# Reading a helical surface through a minibinder's edits

The surface covered by this binder is largely helical. Small alanine side chains form a shallow, oily strip, with a tyrosine on one side and acidic groups on the other. It belongs to a DUF7674 domain-containing protein from Hymenobacter, and the binder is a 93-residue minibinder. Structures and outcomes here are all computed, not measured, so experiments could disagree.

Target sequence: MLTIMLTPNETIQLLISNFPDLALKLQPVPRCGGFYRPLGQFALYTHQAILANQLTRLRQCFAVAEELLRRGNAYLAAAMETIYLPDLHLDDTPEGVALARQLMPTRLFQAYEHQRADILA

Starting binder sequence: MRRRFRRRRRRFGRNYIGPEAERAARILRKYWRRLEEAGSLEEFLRIIDEFIEALREFIRNYPDDGSEEDADFLDDVDFVILFLKALRRNAQQ

Computed backbone of the complex, before any changes:
Amino acid sequence: MLTIMLTPNETIQLLISNFPDLALKLQPVPRCGGFYRPLGQFALYTHQAILANQLTRLRQCFAVAEELLRRGNAYLAAAMETIYLPDLHLDDTPEGVALARQLMPTRLFQAYEHQRADILA
Amino acid sequence: MRRRFRRRRRRFGRNYIGPEAERAARILRKYWRRLEEAGSLEEFLRIIDEFIEALREFIRNYPDDGSEEDADFLDDVDFVILFLKALRRNAQQ
């Protein structure tokens, strides 16, 4: 039996507290799978930091993603691997792969490697 | 690549209508409930394997007429399978 440590609403609140400029995009949606829209919007937010070379913001995004993995259950971890990480598009270039290796904390990088392995298989 | 990220925007939350959508919804309700009720890790993992197989069988038997709507629907079912594989992996760690 899996224990849910972070709910979708708690995930939204954690994201808003760390990224107030994301708040308008994270309004609750009653119809989706709970984590899909918040993590999709967070991925877009993170991707834009990558494109704009905003390294301080990017490090903060990766730190929050790491906290989600640390506090979340297996459901949130699966959502990070299937929703958040693929939408960062880091595998599109060798520079993106290097960025992941250099800046991602430990749990996030392991999840990134898992999703890369799924793509390559 | 096996997956294209462009196809994955707004997958969850779409409303599909029709007998195949109803059949898929019944599969989803049955197996999500069974996962919630699982009493052990071993049972949880077994249910995930059954869930994945049920969705694969649904895809194999789908009367695909080639429409873009059918392709989008089947992509959403494939995403659930991808999610279930990731869930299985993370439940074991």

In the starting model, the binder's third helix does most of the work. Its Phe83, Ala86 and Leu87 cover the target's Ala74, Tyr75, Ala78 and Ala79, while Phe79 and Leu82 reach Thr82 and Ile83. At the helix's end, Arg89 forms salt bridges with the target's Glu81 and Asp118, and Asn90 hydrogen-bonds to Glu81. Trp32 and Phe44, from the first two helices, add contacts to Tyr75. Phe5 and Phe12, in the N-terminal loop, touch His89 and Tyr36.

## Round 1: p.Asn15Ser and p.Arg89Tyr

Asn15 sat in the binder's loop without a steady target contact. Arg89, on helix 3, bridged the target's Glu81 and Asp118 and lay against His114. With both edits, predicted binding was strongly reduced, and the parent sequence stayed as it was. The model no longer settled on a reliable docking arrangement. Tyrosine has no positive charge to offer the two acids, a plausible cause, though the paired edit clouds it.

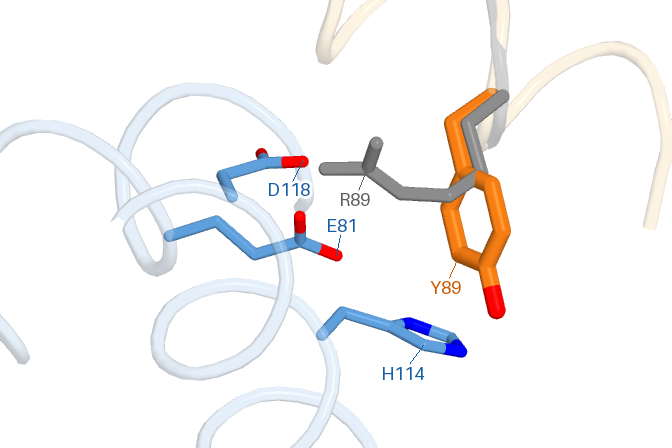
Close-up of p.Arg89Tyr laid onto the earlier pose, with the old side chain gray, the new one orange and the target's Glu81, His114 and Asp118 blue. Throughout, dashed lines are the polar contacts of just the one model drawn; only those that persist from model to model count as bonds in the text.

## Round 2: p.Leu82His and p.Phe83Ile

Both residues face the target from helix 3. Leu82 packed on Thr82, and Phe83 covered Tyr75, Ala78 and Ala79. The outcome was a large drop in predicted binding, so neither edit was kept. No trustworthy placement remained from which to read new contacts. Isoleucine lacks the aromatic ring that lay against Tyr75, and histidine is more polar than leucine; either change may have hurt.

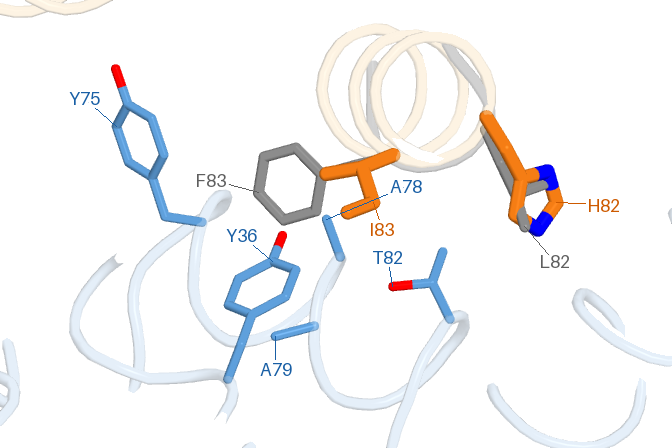
Close-up of p.Phe83Ile and p.Leu82His, with the target's Tyr36, Tyr75, Ala78, Ala79 and Thr82.

## Round 3: p.Gly13Asp and p.Phe83Tyr

Gly13, in the loop, only grazed the target's Cys32. Phe83 again began with its packing on Tyr75, Ala78 and Ala79. Predicted binding was essentially unchanged, and the parent sequence was retained. Tyr83 still covered both alanines, and its side chain hydrogen-bonded to the backbone of Tyr75. Asp13 found no steady partner, and the binder shifted, losing Phe12's contact with Tyr36. Keeping an aromatic ring at 83 probably helped preserve the fit.

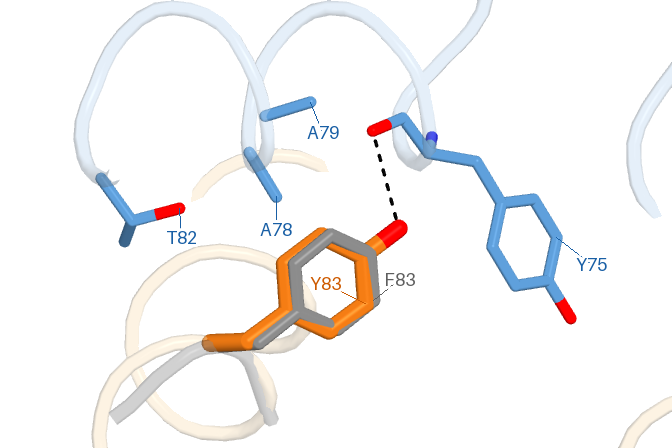
Close-up of p.Phe83Tyr, with the target's Tyr75, Ala78, Ala79 and Thr82.

## Round 4: p.Glu36Gln and p.Ser40Asp

These edits lay away from the main contact strip. Glu36, on helix 1, came only lightly near the target's Met1, and Ser40, in a loop, had no steady contact. Even so, predicted binding was strongly reduced, and the parent sequence carried on without them. The docking itself became uncertain. The starting contacts are too slight to explain so large an effect.

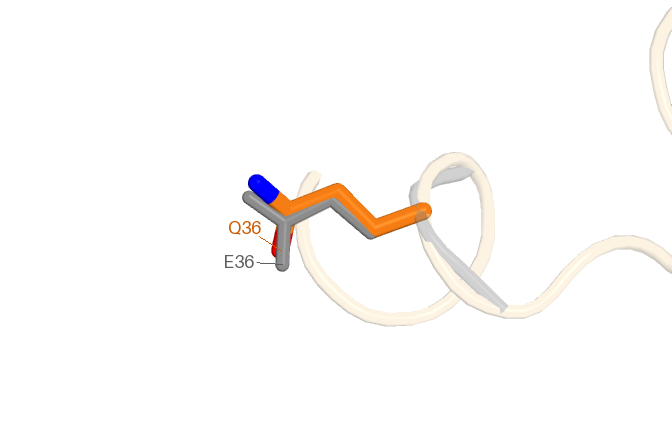
Close-up of p.Glu36Gln laid onto the earlier pose, where no target residue is close enough to be drawn.

## Round 5: p.Arg89Lys and p.Asn90Lys

Here the two neighbors at the end of helix 3 changed together. Arg89 held its salt bridges to Glu81 and Asp118, while Asn90 packed on Ala74 and Ala77 and hydrogen-bonded to Glu81. Predicted binding fell sharply, and both edits were dropped. The model offered no dependable pose. Lysine keeps the positive charge at 89, so loss of charge cannot be the reason, and the contacts do not show what is.

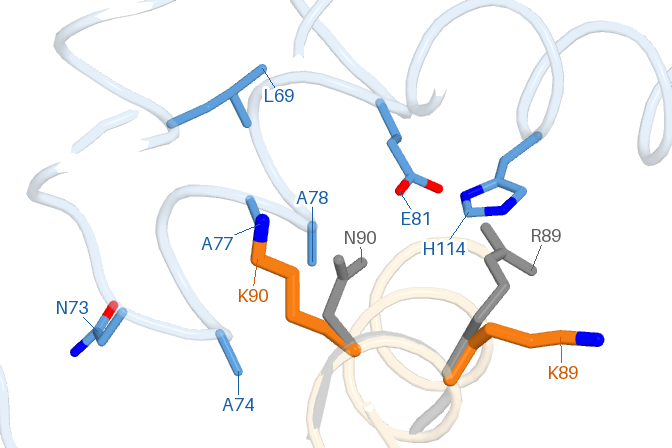
Close-up of p.Asn90Lys and p.Arg89Lys laid onto the earlier pose, with target residues including Ala74, Ala77, Glu81 and His114.

## Round 6: p.Arg2Met and p.Ser40Val

Arg2 and Ser40 are both loop residues, and neither held a steady contact with the target. Predicted binding was unchanged, and the parent sequence was kept. Met2 and Val40 remained without steady contacts. The binder did shift, and its Arg9 gained a salt bridge with the target's Asp87, but that brought no overall gain. Little direct effect is expected from side chains that do not touch the target.

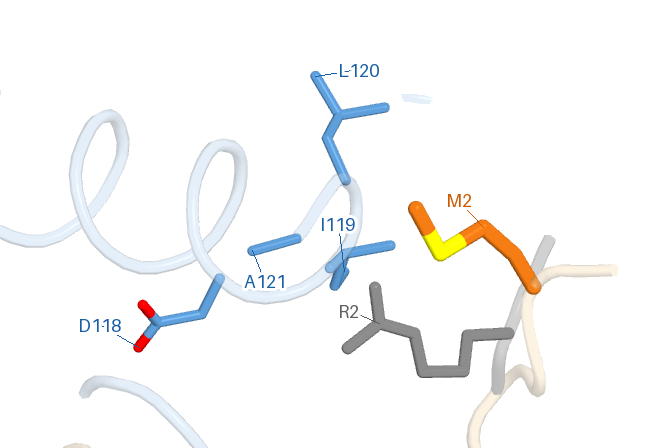
Close-up of p.Arg2Met, with the target's Asp118, Ile119, Leu120 and Ala121.

## Round 7: p.Phe83Leu and p.Leu87Tyr

Phe83 lay over Tyr75, Ala78 and Ala79, and Leu87, one turn further along helix 3, filled in against Ala74 and Tyr75. Together the edits strongly reduced predicted binding, leaving the parent sequence in place. A clear docked arrangement was lost. Leucine gives up the ring at 83 and tyrosine adds bulk at 87, so the fit over the alanines may have suffered, but the pair cannot be separated.

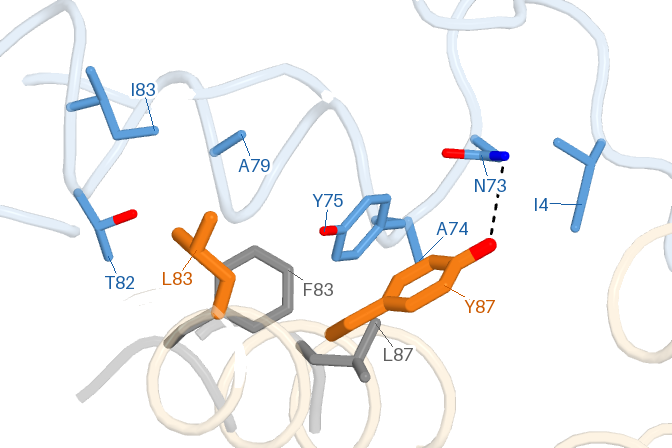
Close-up of p.Phe83Leu and p.Leu87Tyr, with target residues including Ala74, Tyr75, Ala79 and Thr82.

## Round 8: p.Leu35Phe and p.Phe44Ala

Both positions look toward the target's Tyr75: Leu35 of helix 1 only brushed it, while Phe44 of helix 2 packed firmly on it. This pair brought a large reduction in predicted binding and was not adopted. The model could not place the binder with confidence. Alanine is too small to replace the phenylalanine's cover over Tyr75, which is a likely contributor.

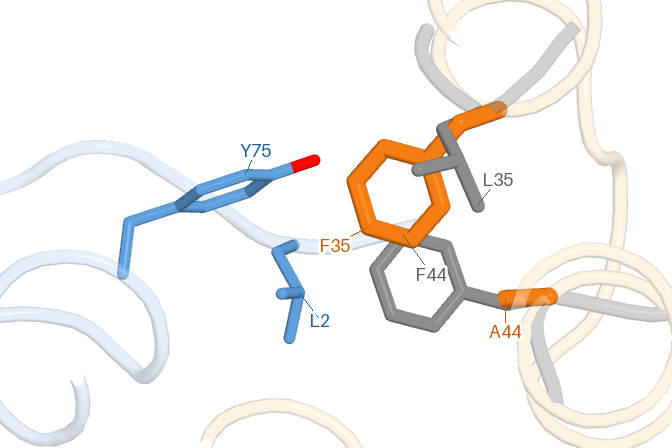
Close-up of p.Phe44Ala and p.Leu35Phe laid onto the earlier pose, with the target's Leu2 and Tyr75.

## Round 9: p.Asn15Arg and p.Glu36Ala

Asn15 had no steady partner on the target, and Glu36 made only its faint approach to Met1. Predicted binding was nevertheless much reduced, so the parent sequence remained unchanged. Again, no reliable pose emerged. With so little contact at either position beforehand, the interface offers no explanation.

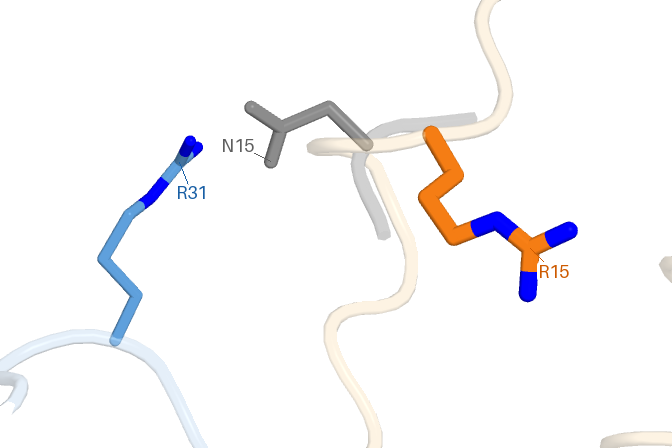
Close-up of p.Asn15Arg laid onto the earlier pose, with the target's Arg31.

## Round 10: p.Phe44Ala and p.Phe79Leu

Phe44 packed on Tyr75, and Phe79, near the start of helix 3's contact face, packed on Thr82 and Ile83. Predicted binding was reduced, though less severely than in many earlier rounds, and the edits were discarded. This time the docking could be read: Ala44 had no steady contact, Leu79 only skimmed Tyr36 and Thr82, and the binder's Leu82 let go of Thr82. Losing two aromatic rings probably left less surface covered.

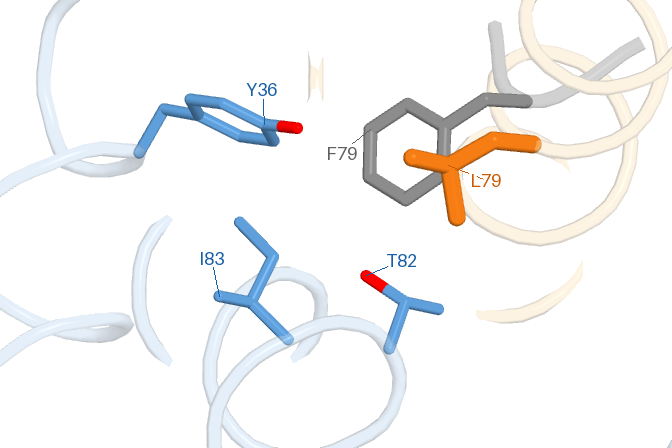
Close-up of p.Phe79Leu, with the target's Tyr36, Thr82 and Ile83.

## Round 11: p.Phe5Tyr and p.Leu28Lys

Phe5, in the N-terminal loop, packed on the target's His89. Leu28, on helix 1, had no steady contact. Predicted binding was improved, and both edits entered the parent sequence. Curiously, Tyr5 no longer held His89, and Lys28 gained no partner, although the binder's pose shifted. The listed contacts therefore do not account for the gain, nor do they say which edit mattered.

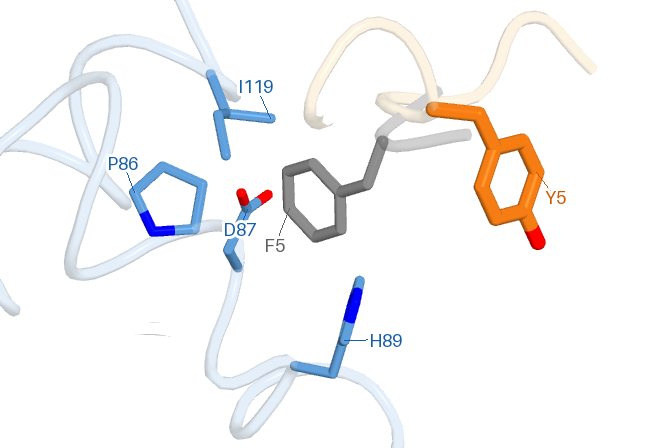
Close-up of p.Phe5Tyr, with the target's Pro86, Asp87, His89 and Ile119.

## Round 12: p.Phe79Tyr and p.Phe83Ile

On the updated parent, two phenylalanines of helix 3 changed at once. Phe79 packed on Thr82 and Ile83, and Phe83 on Tyr75, Ala78 and Ala79. Predicted binding dropped by a large margin, and the parent sequence was left alone. The docked position became unclear. Tyrosine keeps a ring at 79, whereas isoleucine removes the one at 83, making the latter the more obvious suspect, but not a proven one.

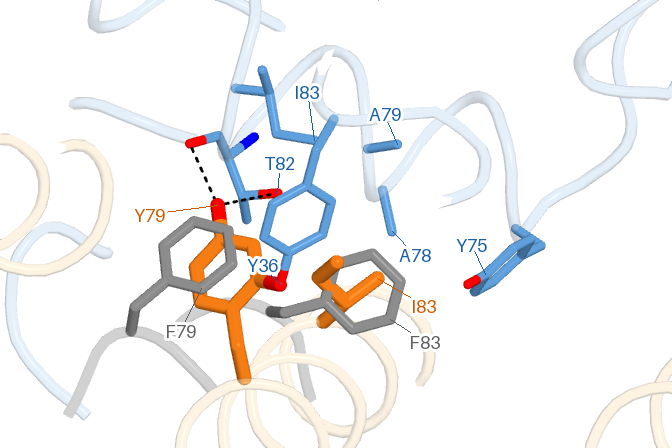
Close-up of p.Phe83Ile and p.Phe79Tyr, with target residues including Tyr75, Ala78, Thr82 and Ile83.

## Round 13: p.Arg8Leu and p.Asn90Arg

Arg8, in the loop, made slight contact with the target's Tyr36, while Asn90 packed on Ala74 and Ala77 and hydrogen-bonded to Glu81. Predicted binding was strongly reduced, and neither edit was carried forward. Yet Arg90 kept the alanine contacts and formed a salt bridge with Glu81. Elsewhere, the binder's Arg6 and Arg9 gained polar contacts with His89 and Asp87, while Phe83 lost Tyr75. That loss may matter, but the contacts do not fully explain the size of the drop.

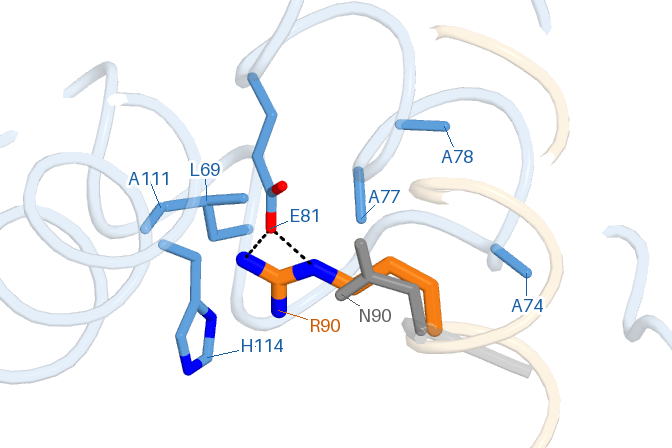
Close-up of p.Asn90Arg, with target residues including Ala74, Ala77, Glu81 and His114.

## Round 14: p.Leu87Phe and p.Arg89Gln

Leu87 nestled against Ala74 and Tyr75, and Arg89 again supplied the salt bridges to Glu81 and Asp118. The paired change greatly reduced predicted binding, so the parent sequence stood. No convincing pose was found. Glutamine is polar but uncharged and cannot form those salt bridges, while phenylalanine is bulkier than leucine; either could have contributed.

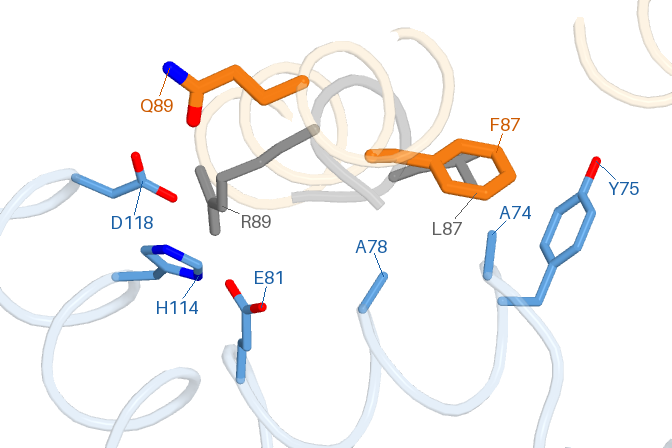
Close-up of p.Arg89Gln and p.Leu87Phe laid onto the earlier pose, with target residues including Ala74, Tyr75, Glu81 and Asp118.

## Round 15: p.Arg4Glu and p.Leu87Glu

Arg4 was a loop residue with no steady contact. Leu87 offered an oily side chain to Ala74 and Tyr75. Predicted binding was severely reduced, and the edits were set aside. The model lost its grip on where the binder sits. A negative charge at 87 would be poorly matched to this mostly nonpolar spot, a reasonable inference even though Arg4 changed as well.

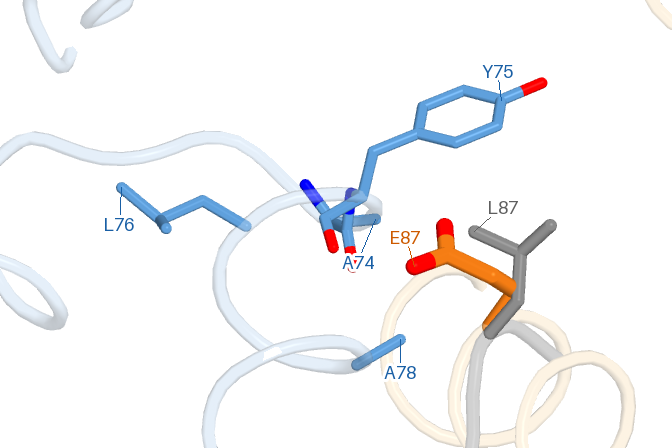
Close-up of p.Leu87Glu laid onto the earlier pose, with the target's Ala74, Tyr75, Leu76 and Ala78.

## Round 16: p.Arg23Glu and p.Asn90Tyr

Arg23, on helix 1, had no steady contact with the target. Asn90 touched Ala74 and Ala77 and hydrogen-bonded to Glu81. With this pair, predicted binding was improved, and both edits joined the parent sequence. Tyr90 kept all the old contacts and extended its packing to Ala78 and Glu81, while Glu23 remained without a partner. The larger aromatic side chain probably covers more of the alanine strip, though Glu23's share is unknown.

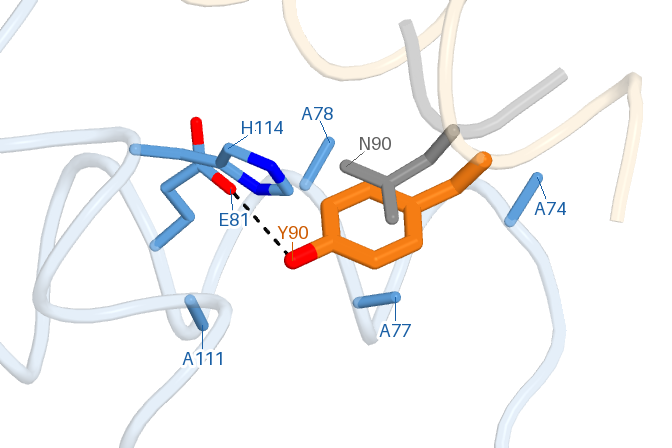
Close-up of p.Asn90Tyr, with target residues including Ala74, Ala77, Ala78 and Glu81.

## Round 17: p.Phe79Tyr and p.Arg89Glu

In this parent, Phe79 packed on Thr82 and Ile83, and Arg89 combined its salt bridges to Glu81 and Asp118 with a hydrogen bond to His114. Predicted binding was strongly reduced, and the parent sequence was kept. Tyr79 retained its packing, added Tyr36 and hydrogen-bonded to Thr82. Glu89 still met His114 but lost both salt bridges. Placing a negative charge near two acids is the likelier problem, although the edits were not tested apart.

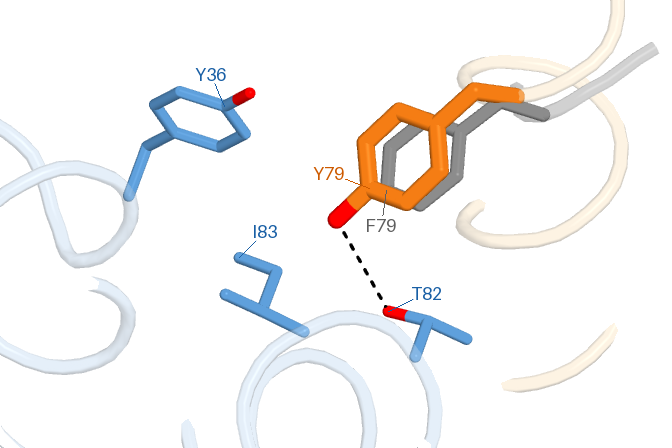
Close-up of p.Phe79Tyr, with the target's Tyr36, Thr82 and Ile83.

## The resulting complex

The best design overall was the parent sequence from round 16, carrying p.Phe5Tyr, p.Arg23Glu, p.Leu28Lys and p.Asn90Tyr. Its predicted binding was far better than that of the starting design, with a confidently modelled interface.

Final binder sequence: MRRRYRRRRRRFGRNYIGPEAEEAARIKRKYWRRLEEAGSLEEFLRIIDEFIEALREFIRNYPDDGSEEDADFLDDVDFVILFLKALRRYAQQ

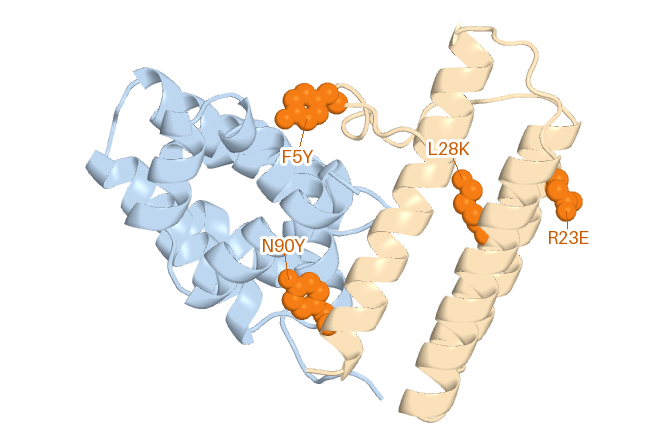
The whole final complex, with the target pale blue, the binder pale orange and the side chains that differ from the start shown as orange spheres.

## What this target wants from a binder

The predictions favor a helix that lays oily side chains along the target's alanine strip and ends in a positive charge beside its acids. At binder position 83, an aromatic ring looks valuable: tyrosine held level with phenylalanine, while isoleucine and leucine appeared only in losing pairs. Leucine seems best kept at 87, where tyrosine, phenylalanine and glutamate all coincided with large losses. Phenylalanine is also the safer choice at 44 and 79, against Tyr75 and against Thr82 and Ile83.

Arginine at 89 stands out, since tyrosine, lysine, glutamine and glutamate all accompanied strong reductions. Because lysine was among them, positive charge alone may not suffice. At 90, tyrosine is favored for its broad contact with the alanines and Glu81; lysine and arginine fared poorly despite their charge. Every one of these lessons comes from paired edits, so each remains provisional.

The predictions advise against shrinking the aromatic contacts, or putting negative charge at 87 or 89. They also counsel care away from the interface: pairs involving Asn15 or Glu36 lost heavily without a visible reason, while the changes at 5 and 28 came with an equally unexplained gain.